# Mutations in an antibody Fv modelled against RepC

The target was the replication initiation protein RepC from Rhizobium, possibly a single domain of it.

Target sequence: SLNAGDLGTACPDAMEFIGDVRSDRDLIMGVSRMRGAFGVSASGWEEATREIGALCASATLVYVVQMQTRPAPGSDPIKNAGGYFRAMVRLIKAGQVDLPREIFKMKTVHL

Starting Fv (heavy chain H: and light chain L:, each numbered sequentially; target residues carry no prefix): VH: QVQLVQSGAEVKKPGASVKVSCKASGYDFTDGAIVWVRQAPGQGLEWMGDLYLYVNVTFYSENFKGRVTMTRDTSTSTVYMELSSLRSEDTAVYYCARKLRGSRILDHWGQGTLVTVSS VL: DIQMTQSPSSLSASVGDRVTITCQASQDIYNKLSWYQQKPGKAPKLLIYYADNLEDGVPSRFSGSGSGQDYTLTISSLQPEDFATYYCLQTEYIPRTFGQGTKLEIK

Computed backbone of the complex, before any changes:
């Protein structure tokens, strides 16, 4: 399952934008403050939190921001974080992306 | 070494716009952010916004949202801050400052640009 | 938004005095606090970063301390060049917020 500590380790560059995260509440509040700058509208955020929950939506955006700031080797750059976020939310809801697993992979890339 | 050189002083009428430039040299320009801060005469420092150069992301103070636009020209290592719909209260010295990636500090500052708004 | 309350707003002191200036954040900012000195007509100059780290080239009479919500800048023995305005800045959160400043004047 998702937790704040795993995100800090997997997504260290994204933490610059949301602040230090010590709890799920810190994560959700930090992400809600910065989501607009990355192209996620208020209505898009509300829809995402309804579809996959606030914690998962927050973790998804943190993951997308991390990939945008430090792409995985061989990956294409993310040009539109908001669009990528919405696509990820759809895939997570459909069961086609296992977000905890993707975050775990990011932890091993940084190590 | 590290330098942030700003454009010269401006005098404007209320309702006009002003565009202040900040040219960076002596470091990897794209490895961080440029932060804009202003100071009205006799007043304190006020954060206006952060322009992050390694991503295409800008954060604006709510006090200026809708009137401030920050842009970059990577080919000349220059950032710009444009403030529109000027009011007399916008009379201030405008500073750019460097914030390196991950540093959380404003370690180098431009010399400041005085913008005077008067009728 | 994080409010930064700086005290005092002004202070008169003599050369040789020990001076303290405080900054209080409306919530924990996890030591992401920096101190700046500004002389008239000049840009601010970084003195202290991450609450207690002295910037290179800054005299050792300057020191910083604190954690959580409460931070202090100390000048152990004032020199004539230290009469200036001092600002704290929190950078844990966006928006970034300055304290209102402390003007340090000659008594």
């Amino acid at each position: 399952s998702l937790n704040a500590g795993d995100l800090g380790t997997a997504c260290p560059d994204a933490m610059e934008f949301i602040g230090d995260v010590r709890s799920d509440r810190d994560l959700i509040m930090g992400v809600s403050r910065m989501r607009g700058a990355f192209g996620v509208s208020a209505s898009g955020w509300e829809e995402a939190t309804r579809e996959i929950g606030a914690l998962c939506a927050s973790a998804t955006l943190v993951y997308v921001v991390q990939m945008q700031t430090r792409p995985a080797p061989g990956s294409d750059p993310i040009k539109n974080a908001g669009g990528y976020f919405r696509a990820m939310v759809r895939l997570i809801k459909a069961g086609q992306v296992d977000l905890p697993r993707e975050i775990f992979k990011m932890k091993t890339v940084h190590l | 070494q590290v330098q942030l050189v700003q454009s010269g002083a401006e005098v404007k009428k209320p309702g006009a716009s002003v565009k202040v430039s900040c040219k960076a040299s002596g470091y990897d320009f794209t490895d961080g952010a440029i932060v804009w801060v202003r100071q009205a005469p006799g007043q304190g420092l006020e954060w206006m916004g952060d322009l992050y150069l390694y991503v295409n992301v800008t954060f604006y103070s709510e006090n200026f949202k809708g009137r401030v636009t920050m842009t970059r020209d990577t080919s000349t290592s220059t950032v710009y801050m444009e403030l529109s719909s000027l009011r007399s209260e916008d009379t201030a010295v405008y500073y750019c400052a460097r914030k390196l990636r991950g540093s959380r500090i404003l370690d180098h500052w431009g010399q400041g640009t005085l913008v005077t708004v008067s009728s | 938004d994080i409010q930064m309350t700086q005290s005092p707003s002004s202070l008169s002191a003599s050369v040789g005095d020990r001076v303290t200036i405080t900054c209080q954040a409306s919530q924990d900012i996890y030591n992401k606090l920096s101190w700046y000195q500004q002389k008239p007509g000049k840009a601010p100059k970084l003195l202290i970063y991450y609450a207690d780290n002295l910037e290179d080239g800054v005299p050792s009479r300057f020191s910083g301390s604190g954690s959580g919500q409460d931070y202090t800048l100390t000048i152990s023995s004032l020199q004539p060049e230290d009469f200036a305005t001092y600002y704290c800045l929190q950078t844990e959160y966006i928006p970034r917020t300055f304290g209102q400043g402390t003007k340090l004047e000659i008594k």

All structures, and all gains, losses and neutral effects described here, were computed rather than measured.

## H:Y52->G

The H:Y52->G mutation seemed to hurt predicted binding severely relative to the starting design, which was the first baseline. In CDR-H2, H:Y52 had rested against E16 and F17 on a target helix, and with glycine the complex could not be modelled reliably. Removing the ring probably left those residues uncovered and may also have loosened the loop.

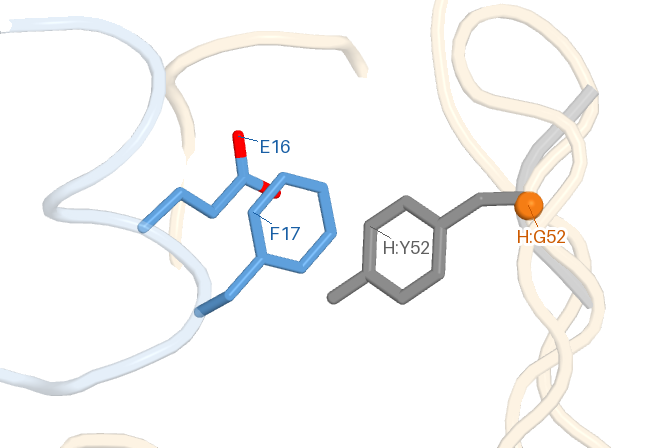
H:Y52->G overlaid on the earlier pose near E16 and F17, with the old side chain in gray, the new in orange and target residues in blue. In every panel, a dashed line is a polar contact in that particular model; a bond that most other predictions lack is treated as absent in the text.

## H:F59->K

The predicted result of H:F59->K was much poorer binding. H:F59, also in CDR-H2, had lain against a nonpolar patch formed by F17, M34 and A37. The lysine variant had no dependable placement on the target, plausibly because this patch offered a charged amine nothing in return for the water it would shed.

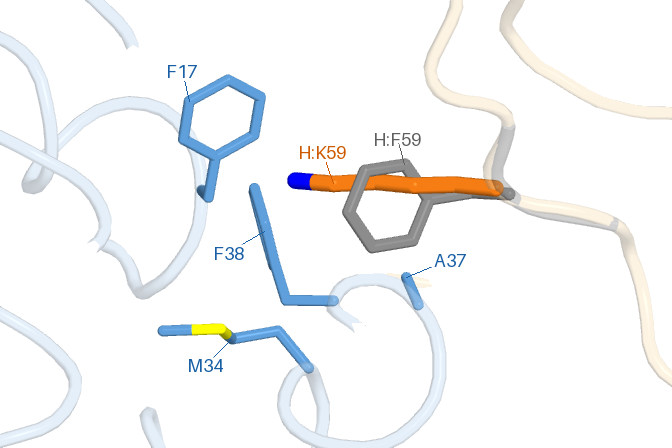
H:F59->K overlaid on the earlier pose near F17, M34, A37 and F38.

## H:Y52->M and H:R101->T

Given H:Y52->M and H:R101->T, the model expected greatly diminished binding. H:R101 in CDR-H3 had formed a salt bridge with D13 and a hydrogen bond to the T69 backbone, despite the positive R70 nearby. Threonine lacked its charge and reach, while methionine replaced the flat ring against E16 and F17 with a flexible chain. The binding mode became uncertain, and either mutation could have been responsible.

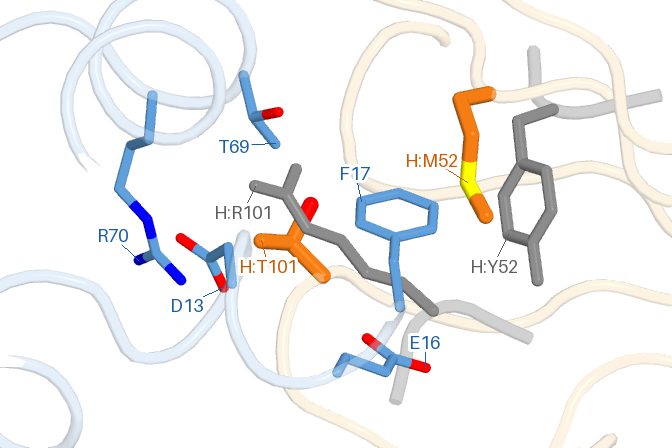
H:Y52->M and H:R101->T with D13, E16, F17, T69 and R70.

## H:R104->G

Introducing H:R104->G gave far looser predicted binding. This CDR-H3 arginine had only grazed M15, E16 and G19, yet no convincing complex emerged without it. Such light contacts did not explain the loss. Glycine may have made the loop too flexible, or removed a useful positive charge near an acidic surface.

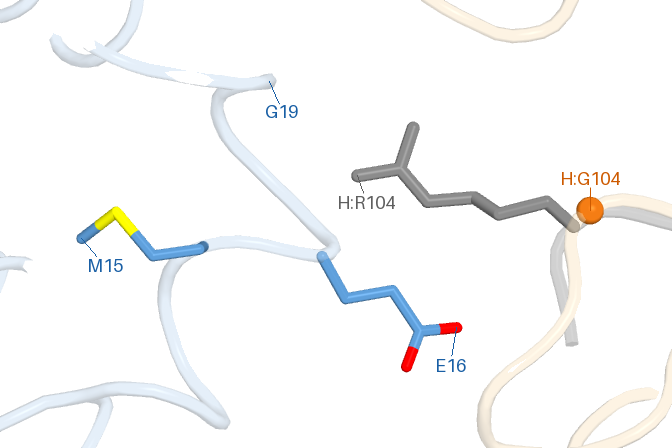
H:R104->G overlaid on the earlier pose near M15, E16 and G19.

## H:G102->D and L:Y93->W

Together, H:G102->D and L:Y93->W appeared to help predicted binding, and this design became the baseline. In CDR-L3, L:Y93 had only skimmed I18 and R33, whereas the larger tryptophan lay against D26 and M29 on a target helix. In CDR-H3, the backbone hydrogen bond from H:G102 to E16 was absent from this model, and the new aspartate sat near the like-charged E16.

Around them, H:Y52 replaced H:Y54 as a hydrogen-bond partner of E16, H:Y54 left F17, H:R104 bonded to the E16 backbone, and L:Y30 reached D20. The added tryptophan surface was a plausible source of the gain, but neither mutation was tested alone.

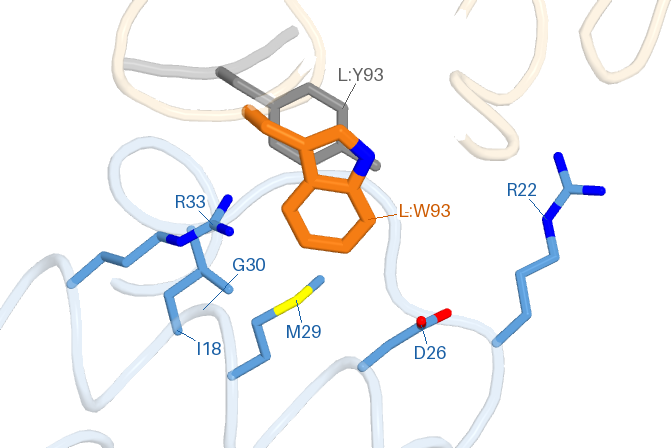
L:Y93->W with I18, R22, D26, M29, G30 and R33.

## L:Y30->R

For L:Y30->R, the prediction was markedly poorer binding. The CDR-L1 tyrosine had covered D20, R22 and D26 and hydrogen-bonded to D26. Arginine made a salt bridge with D26 and a hydrogen bond to the D20 backbone, but placed its charge beside R22. L:W93 also lost D26, and H:R104 lost its bond to the E16 backbone. Repulsion and disturbed packing may have outweighed the new ion pair.

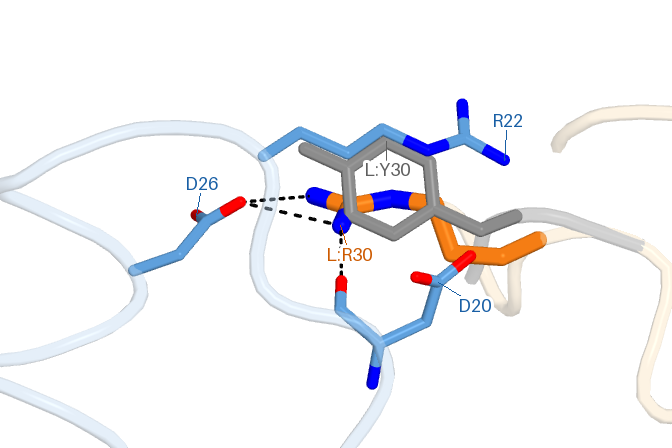
L:Y30->R with D20, R22 and D26.

## H:F59->L

With H:F59->L, binding was expected to be sharply diminished. Leucine kept the nonpolar character that suited F17, M34 and A37, but the model could not settle on a bound arrangement. Taken with the lysine result, this suggested that the patch needed the size and flat shape of the ring as well as its hydrophobicity.

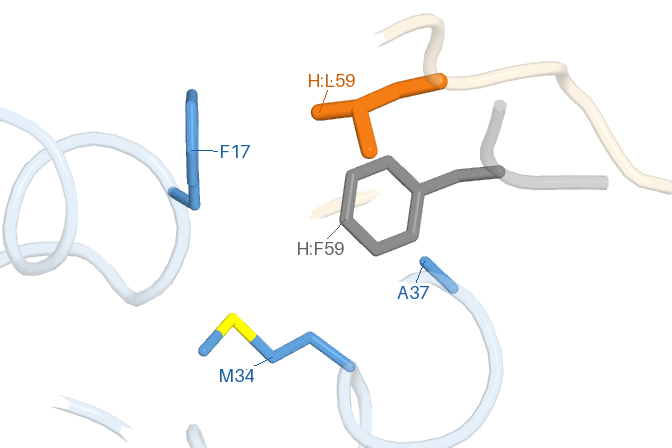
H:F59->L with F17, M34 and A37.

## H:V55->I

Introducing H:V55->I led to tighter predicted binding, and the mutation was carried forward. In the baseline model, this CDR-H2 valine touched F17. Isoleucine kept that contact and extended to T69, so its extra carbon probably filled a little more space between the helices bearing these residues.

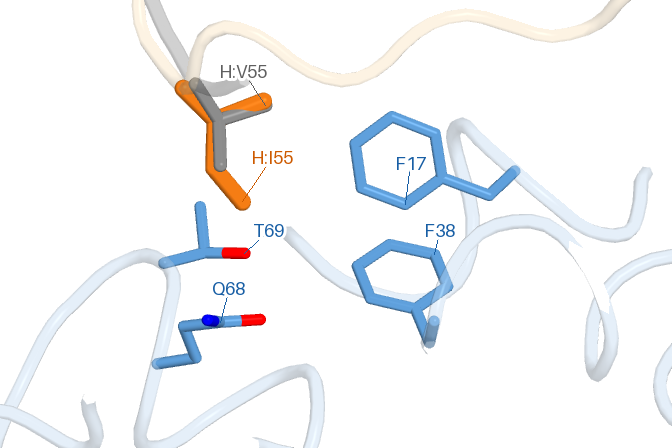
H:V55->I with F17, F38, Q68 and T69.

## L:Y30->F and L:E92->D

The L:Y30->F and L:E92->D pair seemed to do little to predicted binding, and the baseline was kept. Phenylalanine stayed against D20 and R22 but, lacking the hydroxyl, lost D26 and the hydrogen bond to it. The shorter aspartate in CDR-L3 retained the hydrogen bond to the D20 backbone, although it lost G19 and brought its charge near D20.

Elsewhere, H:I55 gained F38 and H:R101 bonded to the T69 backbone, while hydrogen bonds from H:D102 to E16 and from H:R104 to M15 disappeared. Gains and losses may have cancelled, and the tyrosine hydroxyl appeared dispensable in this setting.

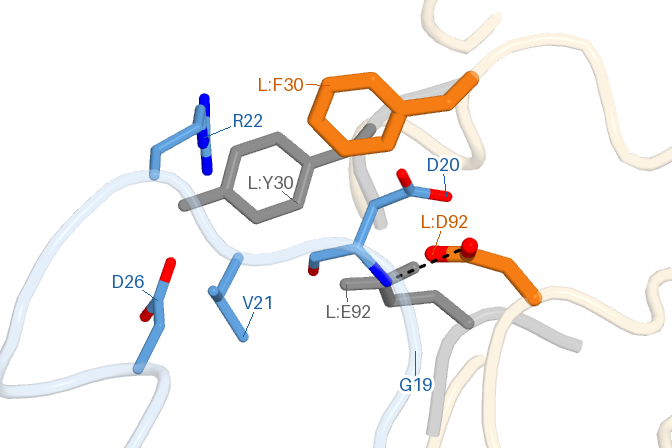
L:Y30->F and L:E92->D with G19, D20, V21, R22 and D26.

## L:I94->F

The computed outcome of L:I94->F was improved binding, making this design the baseline. The CDR-L3 isoleucine had made only marginal contact with F17 and R33. Phenylalanine settled against F17, and its backbone hydrogen-bonded to R33. The longer aromatic side chain probably helped enclose F17, which the heavy chain also contacted.

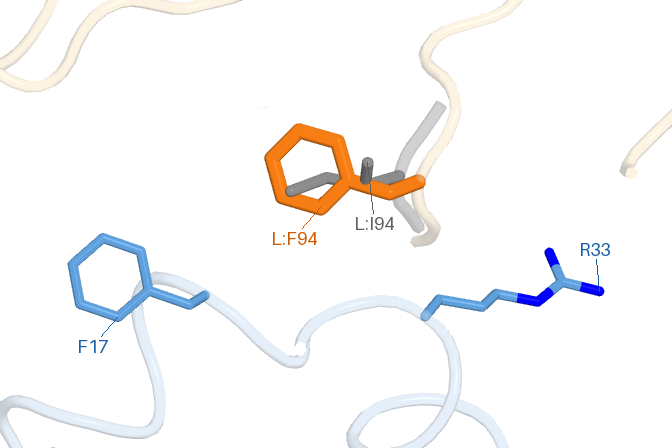
L:I94->F with F17 and R33.

## L:F94->L

Given L:F94->L, the model expected diminished binding. Leucine preserved the backbone hydrogen bond to R33 but touched M34 instead of F17. New contacts from H:I55 to F17 and from H:Y52 to E16 did not compensate. Since both isoleucine and leucine fared worse than phenylalanine, the ring's reach to F17 was the likely advantage.

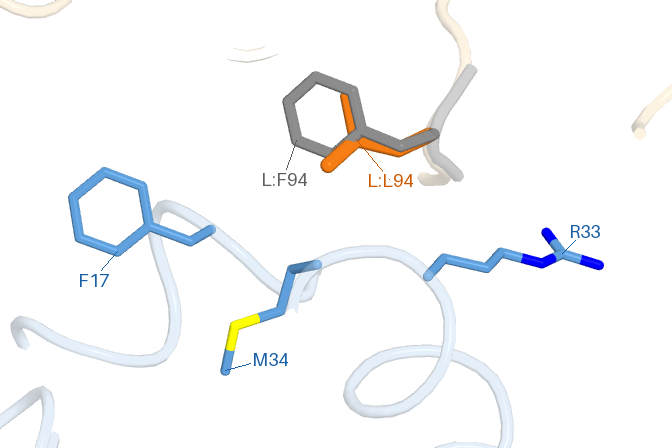
L:F94->L with F17, R33 and M34.

## L:P95->K

Introducing L:P95->K produced much looser predicted binding. Neither residue at this CDR-L3 position contacted the target consistently, so the effect was probably indirect. H:F59 lost M34, H:D102 lost its backbone hydrogen bond to E16, and H:R101 moved near R70, although H:Y52 and H:R101 gained hydrogen bonds. Proline restricts the backbone and may have held the loop carrying L:W93 and L:F94 in shape.

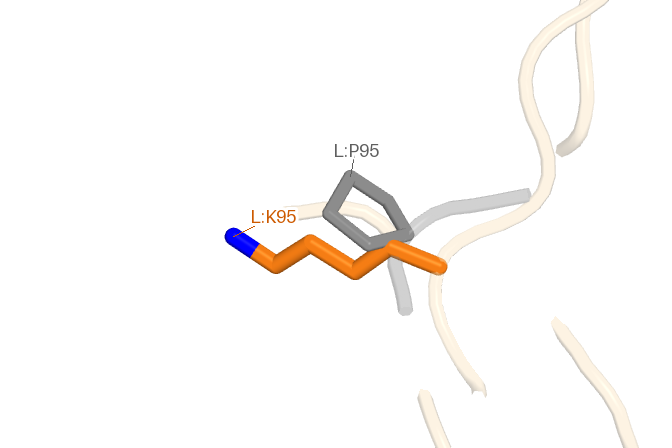
L:P95->K with the old binder overlaid on the new pose and no target residue close enough to draw.

## L:P95->Q

The L:P95->Q mutation appeared to hurt predicted binding badly. Glutamine also made no lasting target contact, but the adjacent residues shifted: L:W93 lost M29, and L:F94 lost its hydrogen bond to R33. Added contacts from H:Y52 and H:I55 did not offset this. A large loss with a neutral replacement as well as a charged one supported a structural role for proline.

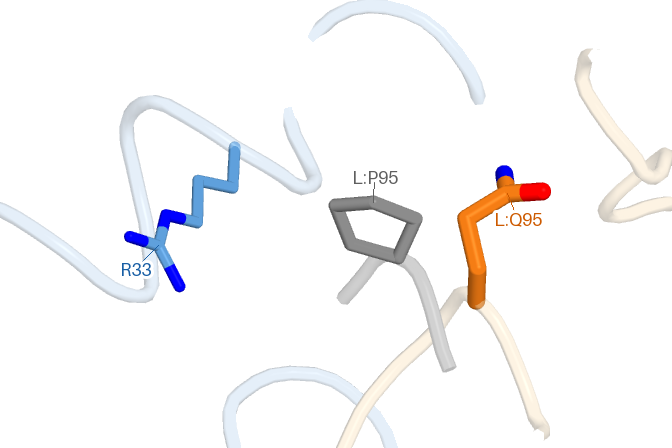
L:P95->Q with R33.

## H:S103->Q and H:R104->K

The prediction for H:S103->Q with H:R104->K was essentially unaffected binding, so neither was retained. Glutamine, like serine, only brushed E16. Arginine had hydrogen-bonded to the backbones of M15 and E16, and lysine kept the bond to E16. In light of the earlier glycine result, a long, positive side chain seemed to be what this CDR-H3 position needed.

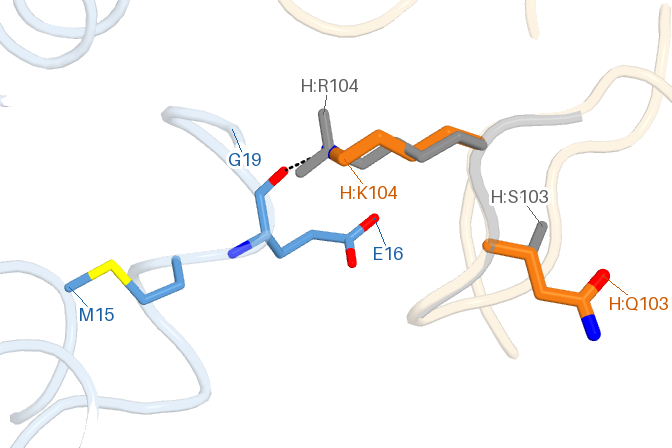
H:S103->Q and H:R104->K with M15, E16 and G19.

## L:K32->Y and L:E92->L

With L:K32->Y and L:E92->L, binding was expected to be greatly diminished. Both positions faced the target loop at D20. Tyrosine exchanged the CDR-L1 lysine's salt bridge with D20 for a neutral hydrogen bond and packing. Leucine still touched D20 but lost G19 and the hydrogen bond to the D20 backbone.

H:D102 and H:R104 also lost their bonds to E16, and L:Y30 its bond to D26. The acidic loop probably suited charged partners better, although the two mutations could not be separated.

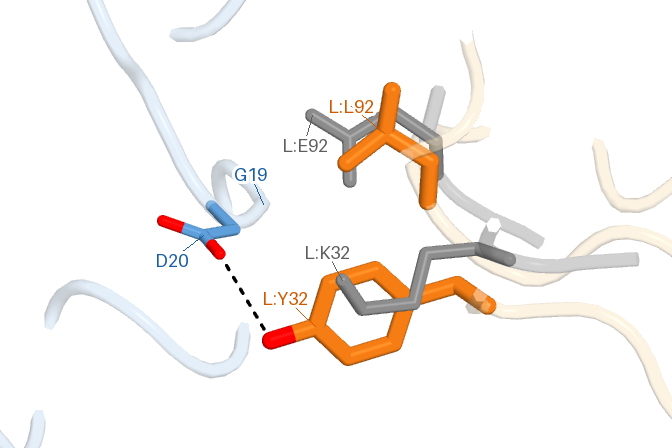
L:K32->Y and L:E92->L with G19 and D20.

## H:R101->G and L:Y30->N

Introducing H:R101->G and L:Y30->N gave far looser predicted binding, with no trustworthy model of the complex. By this stage H:R101 made only slight contact with E16, while L:Y30 lay against R22 and D26 and hydrogen-bonded to D26. Asparagine offered much less surface, and glycine may have destabilized CDR-H3. Either or both could have caused the loss.

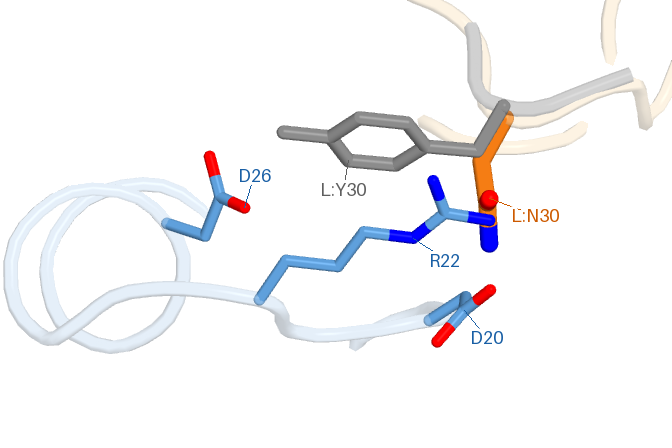
L:Y30->N overlaid on the earlier pose near D20, R22 and D26.

## H:I55->V and L:E92->Y

The combination of H:I55->V and L:E92->Y seemed to hurt predicted binding substantially. Valine kept the contacts that isoleucine now made with Q68 and T69, although it reversed an earlier favorable mutation. Tyrosine stayed against G19 and D20 but lost the hydrogen bond to the D20 backbone.

As in the design containing L:E92->L, hydrogen bonds from H:D102, H:R104 and L:Y30 were also lost. This recurrence suggested that a bulky or nonpolar residue at L:92 disturbed the wider interface, but neither design isolated that effect.

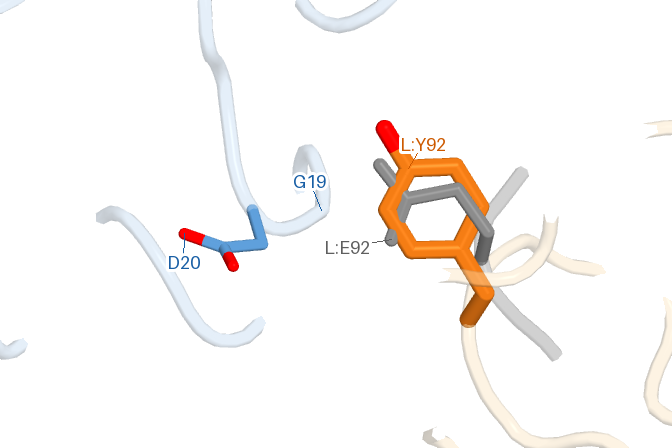
L:E92->Y with G19 and D20.

## Final design

The best design carried H:V55->I, H:G102->D, L:Y93->W and L:I94->F. Its interface was modelled with confidence, and its predicted binding was far better than that of the starting Fv.

Final sequence: VH: QVQLVQSGAEVKKPGASVKVSCKASGYDFTDGAIVWVRQAPGQGLEWMGDLYLYINVTFYSENFKGRVTMTRDTSTSTVYMELSSLRSEDTAVYYCARKLRDSRILDHWGQGTLVTVSS VL: DIQMTQSPSSLSASVGDRVTITCQASQDIYNKLSWYQQKPGKAPKLLIYYADNLEDGVPSRFSGSGSGQDYTLTISSLQPEDFATYYCLQTEWFPRTFGQGTKLEIK

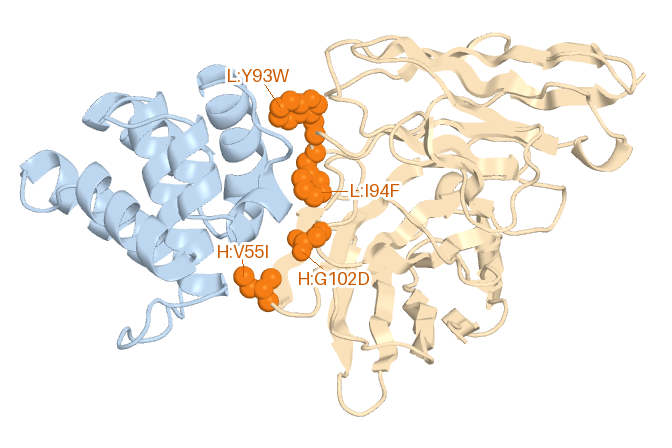
The whole final complex, with the target in pale blue, the binder in pale orange and side chains that differ from the start as orange spheres.

## What the predictions favored

The predictions favored aromatic rings around F17: H:Y52 against E16 and F17, H:F59 across F17, M34 and A37, and L:F94 against F17 with a backbone bond to R33. Isoleucine was preferred to valine at H:55, beside Q68 and T69. L:W93 covered D26, M29 and G30, although its benefit was seen only together with H:D102.

On the polar side, the best model paired H:K99 with E16 and L:K32 with D20. The predictions also favored arginine or lysine at H:104, an aromatic ring at L:30, and glutamate or aspartate at L:92 to bond with the D20 backbone. The last two preferences rested partly or wholly on paired mutations.

They disfavored shrinking the rings around F17, placing positive charge on the nonpolar patch or beside R22, and replacing L:P95 or stripping H:R104 to glycine, even where direct contacts looked minor. Designs that removed H:R101 or put leucine or tyrosine at L:92 were also predicted to bind much more weakly, though always alongside another mutation.